Q: The target is a SiaC family regulatory phosphoprotein domain-containing protein from Cytophagales, possibly just one domain of it, and the binder is a 79-residue minibinder.

Target: MSNQPNPELTPPNIIIKGSKKFDITPSVNFNGQTGICKISGESHHQNDRDFYLPLVQWIRNYAKTGRPLEFNFKFIYFSTASSKQILLLIEALKQYEQAGGVVTVNWYYPEDDEEILEEAEDYIHATNLKMNLISY

Starting design: SKEDRFEDALEFLKEQYGEEFADEFVKRAKKLAKENRDKSNDELYKIFGKLWSEMGGSSADYILMRKVGRAVIRVFKNQ

A model of the two together, with the target as the first chain:
């Protein structure tokens, strides 16, 4: 019982369709049943703390289950303000890995866009979270 | 564009550290990038990191410093 997944601890799934109108927000699919999560698209807004805080908390709650987590980043662009909030996501993933969680992180970057790749390298340096860097 | 990314990073730096700090860091970083055109970007980031620390920038804001520095390199190093 102590080392078994506990479905009652699994947080509710988060599914958000990205917005492109005025607060450009990424698409999100966090699936607690599979442990497969994705955040993709663009993140452009001045204060995105309200958008990202529930996502960070989802990771922390999922970590209580002890179950494997696969987390996929597929950003096209994100603002400097968003990059600070994305760091909190990555720190939450590192905390789970450090606590003994099985965490797989895939960071997708366009082959011809060195900026997205370099952002991932900065996050790796800042947190020591292992990431698979995947060109497409 | 590279210029758009630079303006975004500069605006955020002004919001976090104030206009005087932001303008001075960018001014000195531009000069260092131009003076060190023959150095690798990794060497420039180390130089920017020393500047950041000397000006009282927080080590907790490493990502911000790198993002501003990268924008300076991409727009101004080869002008």
């Amino acid at each position: 019982m102590s080392n078994q997944p506990n479905p009652e601890l699994t947080p509710p799934n988060i599914i958000i369709k990205g917005s492109k109108k005025f607060d450009i927000t990424p698409s999100v699919n966090f699936n607690g049943q599979t442990g497969i999560c994705k955040i993709s698209g663009e993140s452009h807004h001045q204060n995105d703390r309200d958008f990202y805080l529930p996502l960070v908390q989802w990771i922390r709650n999922y970590a209580k289950t002890g179950r494997p987590l696969e987390f996929n980043f597929k950003f096209i662009y994100f603002s400097t303000a968003s990059s600070k909030q994305i760091l909190l996501l990555i720190e939450a993933l590192k905390q789970y890995e450090q606590a003994g969680g099985v965490v797989t992180v895939n960071w997708y970057y366009p082959e011809d866009d060195e900026e997205i790749l370099e952002e991932a390298e900065d996050y790796i340096h800042a947190t020591n979270l292992k990431m698979n860097l995947i060109s497409y | 564009s590279k210029e758009d990314r630079f303006e975004d990073a500069l605006e955020f730096l002004k919001e976090q550290y104030g206009e005087e700090f932001a303008d001075e860091f960018v001014k000195r970083a531009k000069k260092l990038a131009k003076e060190n055109r023959d150095k690798s970007n990794d060497e420039l980031y180390k130089i920017f990191g020393k500047l950041w620390s000397e000006m009282g920038g927080s080590s907790a804001d490493y990502i911000l410093m790198r993002k501003v520095g990268r924008a300076v390199i991409r727009v101004f190093k080869n002008q």

Where do they meet?

A: The target's site includes a loop at Y77 to S79, a helical stretch from T80 to L87, and an acidic helical surface from E114 to A126. The binder faces it with helices 1 and 4. All structures and binding changes discussed here are computed by a model, not measured.

Q: What do Y17R and R74K do to the starting binder?

A: Together they are predicted to be helpful, and this variant becomes the working design. On helix 4, K74 keeps salt bridges to target E114 and E118 but loses E115, while binder K67 gains a hydrogen bond to target S83. Position 17, on helix 1, has no lasting contact either way. Neither substitution can be credited separately.

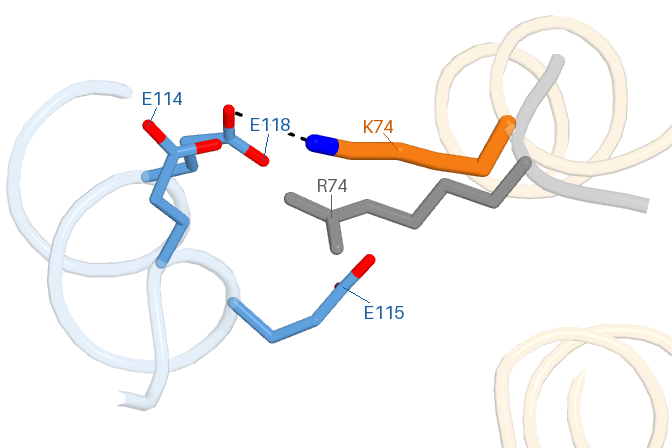
R74K beside target E114, E115 and E118, with the old side chain gray, the new one orange and target residues blue. These views use one predicted model apiece and draw its polar contacts as dashes; the text follows the consensus of the predictions, so the two can differ.

Q: What about R70Q, on helix 4?

A: It is predicted to be very harmful. R70 forms salt bridges with target E115 and D122 and rests against E118; with glutamine, the binder cannot be placed reliably. This acidic patch probably needs a positive partner.

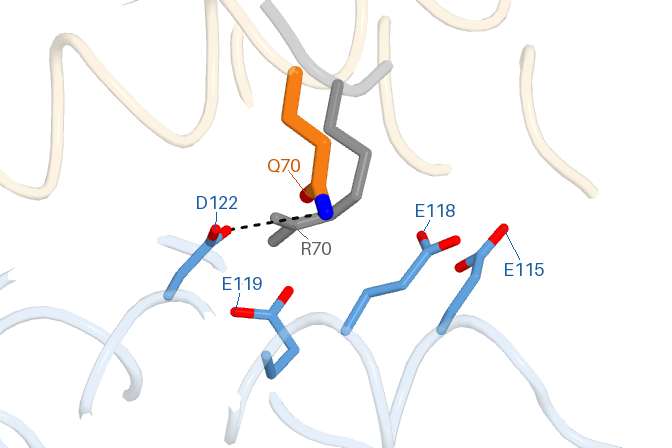
R70Q with target E115, E118, E119 and D122.

Q: And D8Y with Y62F?

A: That pair is predicted to be severely damaging. On helix 1, D8 lies against target S79 and hydrogen-bonds to T80, including its backbone, whereas tyrosine only grazes target Y77. On helix 4, F62 loses Y62's hydrogen bond to target H125 and its packing with H125 and A126. Either loss could matter.

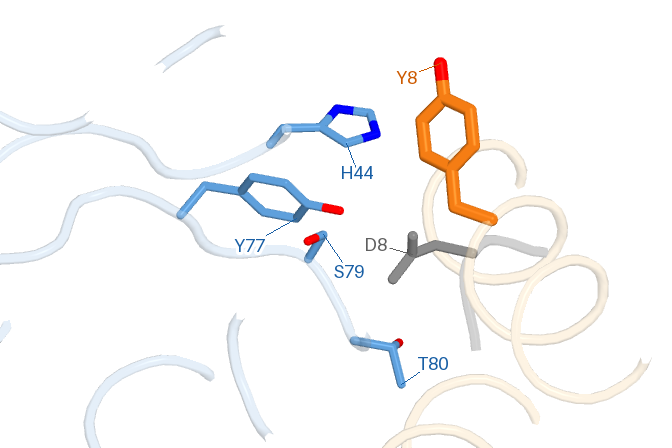
D8Y near target H44, Y77, S79 and T80.

Q: How do R5V and Q16S fare on helix 1?

A: The variant is predicted to be highly harmful. Valine gives up R5's salt bridge to target D113 and scarcely reaches E115, while serine loses Q16's hydrogen bond to target K84. Both may be too short for these positions.

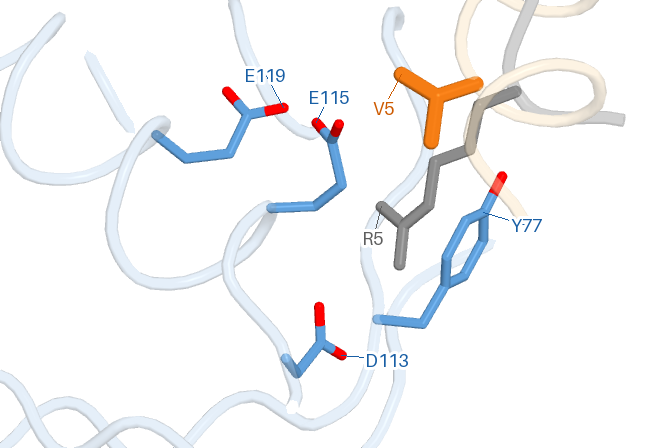
R5V with target Y77, D113, E115 and E119.

Q: What happens with R5Y and F12M?

A: They are predicted to be very damaging. Y5 leans on target Y77 and E115 but cannot keep the salt bridge to D113. On helix 1, M12 retains F12's packing with target T80 and A81 but loses K84. The missing charge, the missing ring or both may be responsible.

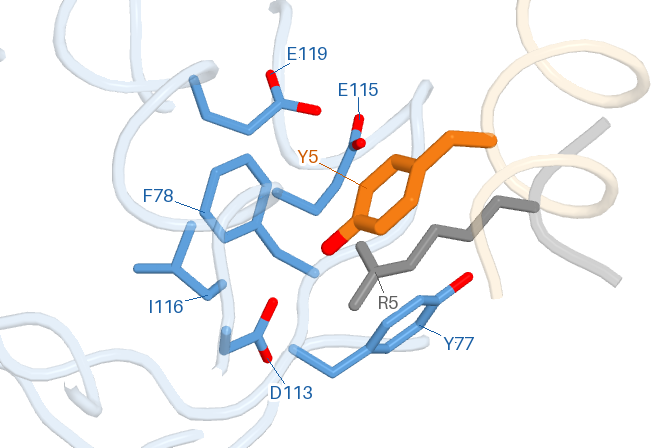
R5Y among target Y77, F78, D113 and E115.

Q: What does R70D do?

A: This substitution is predicted to be severely harmful. Arginine's salt bridges to target E115 and D122 give way to a complex with no dependable arrangement. Aspartate would probably repel these acids, though the glutamine result suggests that losing arginine is costly enough.

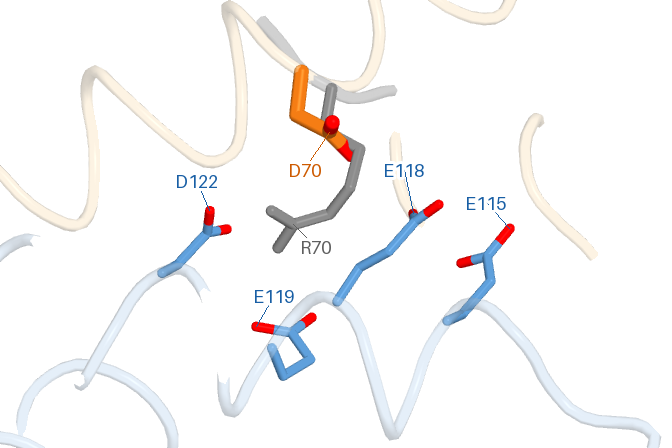
R70D with target E115, E118, E119 and D122.

Q: And K67R, on helix 4?

A: It is predicted to be advantageous and joins the working design. Lysine touches target T80, hydrogen-bonds to S83 and forms a salt bridge with E119. Arginine keeps that bridge, packs against all three and F78, and trades the S83 hydrogen bond for bonds to T80 and the F78 backbone. Its broad guanidinium group seems suited to linking loop and helices, even though binder R70 loses its bridge to target E115.

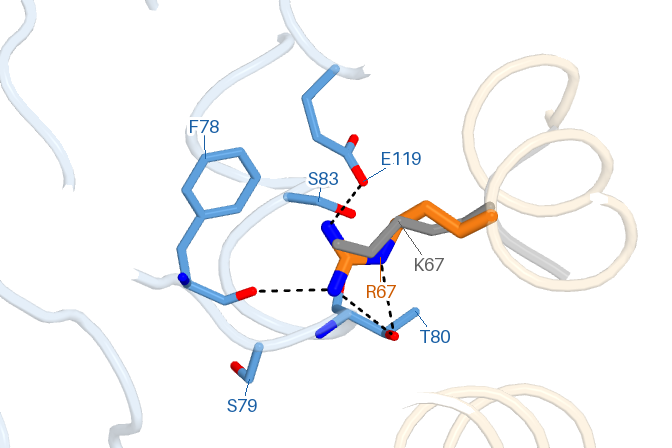
K67R among target F78, S79, T80, S83 and E119.

Q: What comes of D8E with F12Y?

A: The combination is predicted to be harmful. E8 preserves aspartate's hydrogen bonds to target T80, and Y12 sits against T80 and A81 as phenylalanine does. Target E115 loses a salt bridge with binder R5 but gains one with R70. These contacts do not clearly explain the decline.

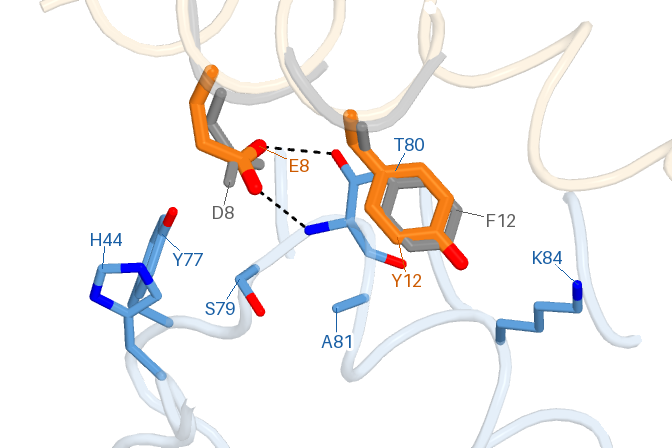
D8E and F12Y near target S79, T80, A81 and K84.

Q: And D8Q with F12Y?

A: This is predicted to be strongly damaging. Y12 still meets target T80 and A81, but Q8 loses the T80 hydrogen bonds and only brushes that region. Since the previous variant also carries F12Y, the steeper decline suggests that position 8 prefers a carboxylate to an amide.

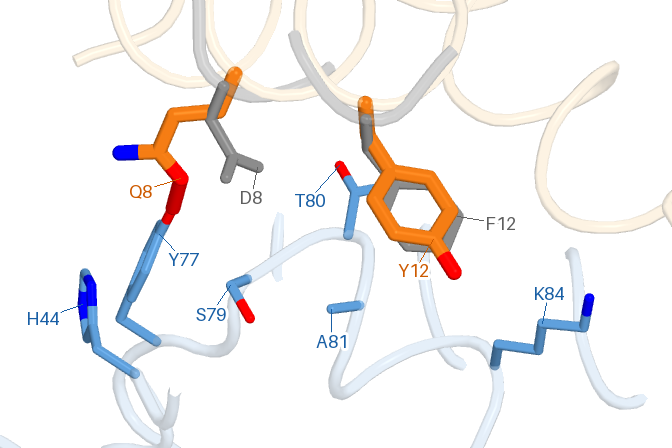
D8Q and F12Y near target Y77, S79, T80 and A81.

Q: What does D8Y do alone?

A: By itself it is predicted to be very harmful, so the damage does not require Y62F. The hydrogen bonds to target T80 are replaced by a glancing contact with Y77, and binder R67 loses packing against target S83 and E119. The bulky ring may unsettle its surroundings.

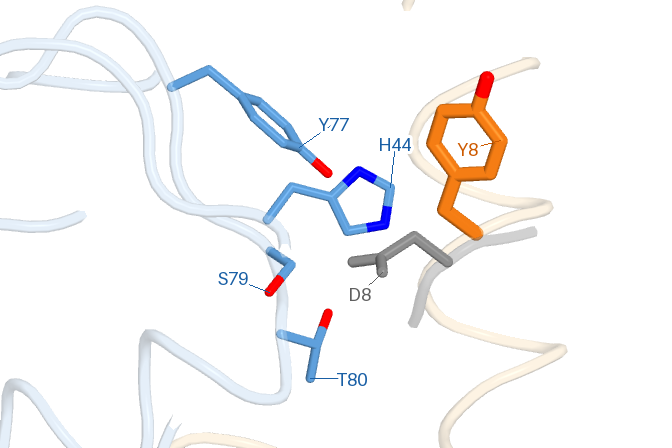
D8Y with target H44, Y77, S79 and T80.

Q: How about F6L with K74R?

A: The pair is predicted to be helpful, and both enter the working design. Position 6, on helix 1, makes no persistent target contact before or after. The restored R74 keeps salt bridges to target E115 and E118, drops E114 and adds packing against E115. Leucine might act within the binder's fold, but the contacts do not settle where the gain comes from.

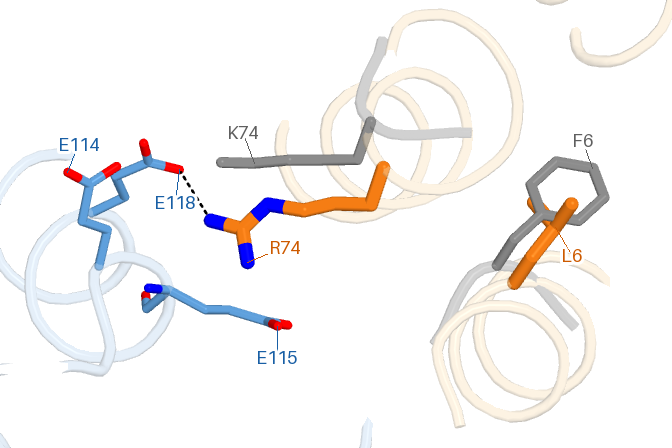
K74R and F6L, shown with target E114, E115 and E118.

Q: What about R5E and K77E in the binder?

A: They are predicted to be highly damaging. R5 now lies against target Y77 and forms a salt bridge with E115; glutamate instead puts a negative charge beside that acid. Binder position 77, on helix 4, has no stable contact with either side chain, so repulsion at position 5 is the likelier cause, though it is not isolated.

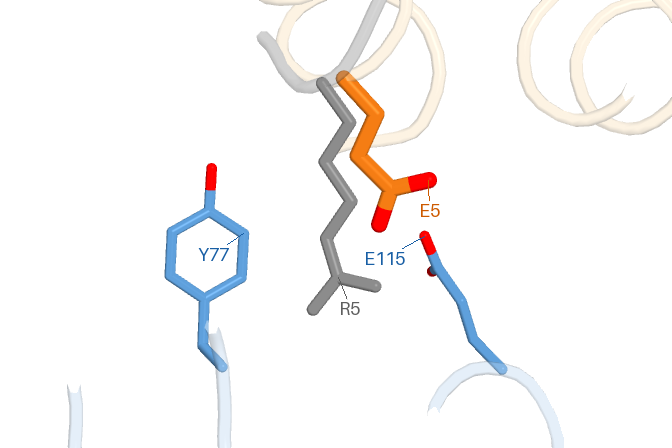
R5E beside target Y77 and E115.

Q: And F12Q with R67K?

A: This variant is predicted to be very harmful. Q12 loses the ring's contact with target K84. K67 holds on to the target's F78 backbone and E119, but lacks arginine's hydrogen bond to T80 and packing with F78, S83 and E119. Both may loosen the fit around target T80.

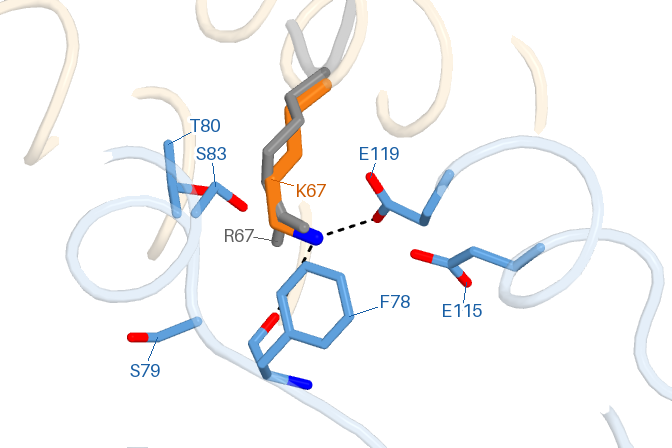
R67K among target F78, S79, T80, S83 and E119.

Q: What follows from A9V with R74K?

A: They are predicted to be tolerated, with essentially no change, and the working design stays as it is. On helix 1, alanine and valine alike only skim target T80. K74 still touches target E115 but loses the salt bridges to E115 and E118, which may therefore be dispensable, unless valine compensates.

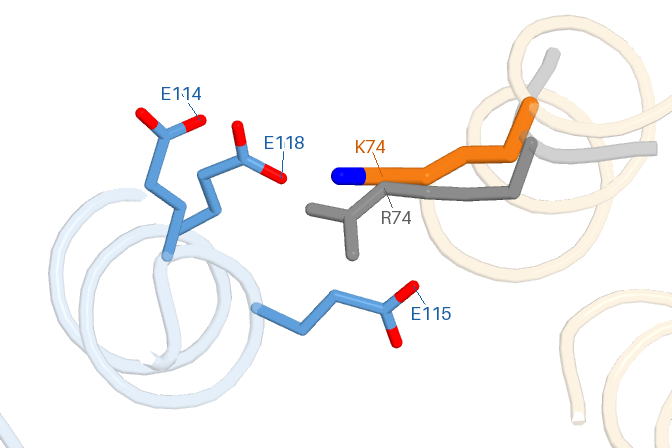
R74K near target E114, E115 and E118.

Q: How do Y62K and R70N fare?

A: Together they are predicted to be severely damaging. K62 loses tyrosine's packing against target D122, H125 and A126. N70 hardly reaches target D122, where arginine bridges E118, E119 and D122. That fits the other position 70 results, although the lost ring may contribute.

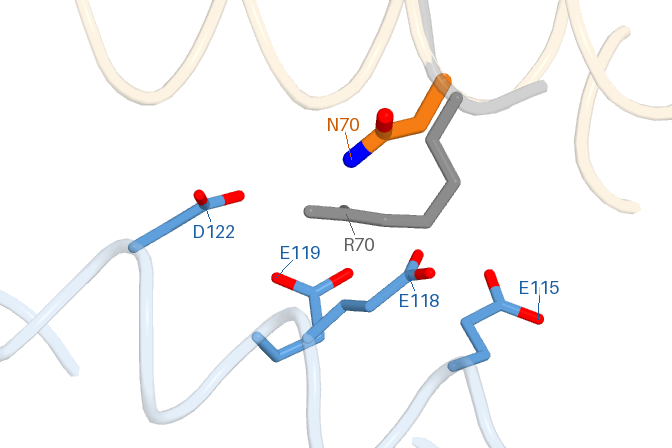
R70N with target E115, E118, E119 and D122.

Q: What about R5K with D8M?

A: The pairing is predicted to be strongly harmful. K5 keeps the salt bridge to target E115 but not arginine's packing, and M8 loses the hydrogen bonds to target T80. Binder R67 also loses packing with target S83 and E119, as it does with D8Y alone, which makes position 8 a plausible cause.

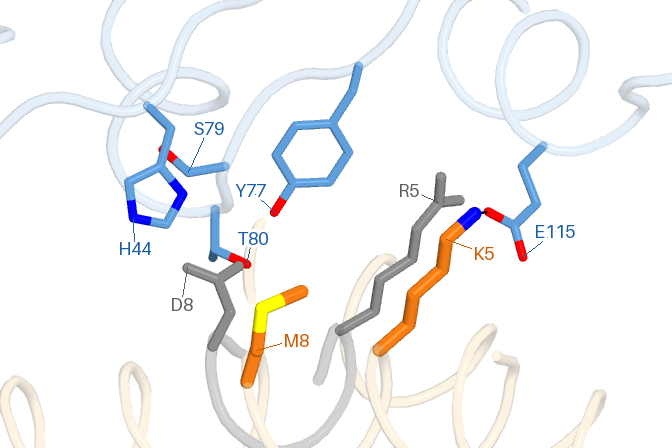
R5K and D8M near target Y77, S79, T80 and E115.

Q: And D8L?

A: Leucine here is predicted to be very damaging, and no trustworthy binding geometry emerges. It is roughly aspartate's shape but cannot make its hydrogen bonds to target T80, suggesting that shape alone is insufficient.

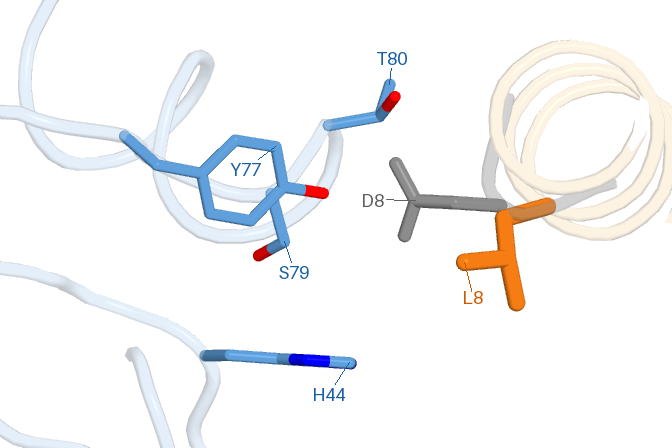
D8L with target H44, Y77, S79 and T80.

Q: What do R5N and R67Y do?

A: They are predicted to be highly harmful. They remove the charges that pair with target E115 and E119, and tyrosine probably cannot reproduce R67's hydrogen bonds to target F78 and T80. The binder's placement is too uncertain to describe new contacts.

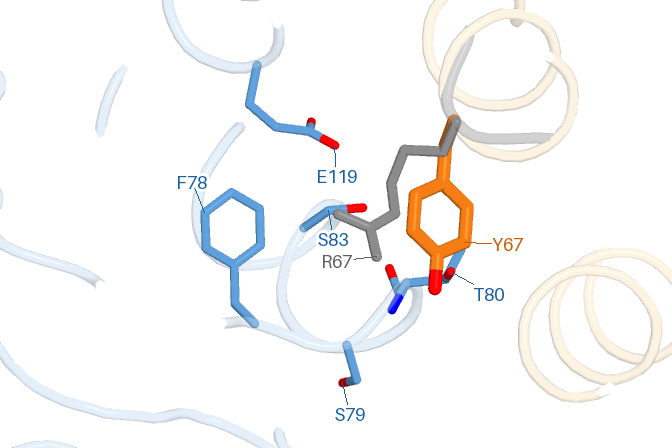
R67Y, with the variant overlaid on the earlier design's pose, near target F78, T80, S83 and E119.

Q: And Q16E with R74K?

A: That variant is predicted to be damaging. E16 turns a hydrogen bond with target K84 into a salt bridge, while K74 bridges target E114 instead of E115 and E118. Binder R70 also loses packing against target E115. Since R74K is accepted in other combinations, extra negative charge near an acidic target may be the problem, but Q16E is not tested alone.

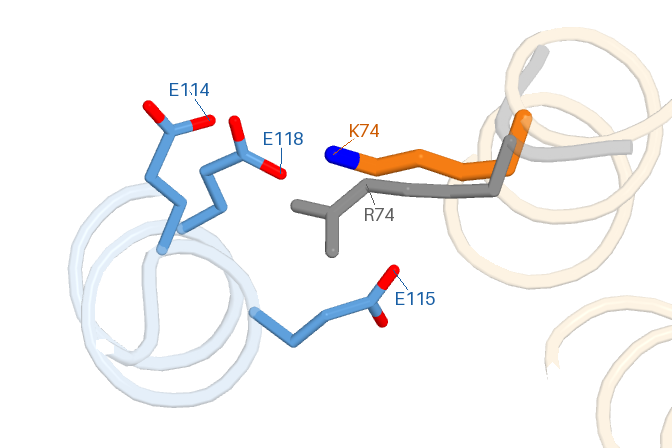
R74K beside target E114, E115 and E118.

Q: Which design is best overall?

A: It is the working design carrying F6L, Y17R and K67R, with position 74 back to arginine. Relative to the start, this set is predicted to be highly advantageous, and the interface is modelled with confidence.

Final design: SKEDRLEDALEFLKEQRGEEFADEFVKRAKKLAKENRDKSNDELYKIFGKLWSEMGGSSADYILMRRVGRAVIRVFKNQ

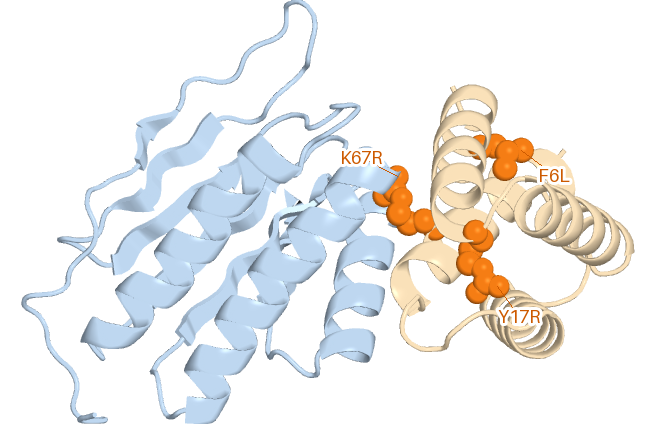
The final complex, with the target pale blue, the binder pale orange and side chains that differ from the start as orange spheres.

Q: What does this target want from a binder?

A: The predictions favor arginines facing its acidic surface. The clearest cases are binder R70, against target E118, E119 and D122, and binder R67, which links target E119 to T80 and the F78 backbone. They also favor aspartate at binder position 8, a short hydrogen-bond acceptor for target T80 at the start of its helix.

Paired substitutions give less direct support for binder R5 near target E115, the F12 ring over target T80, A81 and K84, neutral Q16 beside target K84, and the Y62 ring against target H125 and A126. Binder I63 supplies hydrophobic packing and R66 a salt bridge to target D122, though neither is varied. Binder position 74 appears to accept either arginine or lysine.

The predictions disfavor neutral or acidic replacements at binder position 70, uncharged side chains at position 8 and, less certainly, loss of positive charge at position 5. They also show that a new salt bridge need not improve a design, so each substitution is best judged together with what its neighbors lose.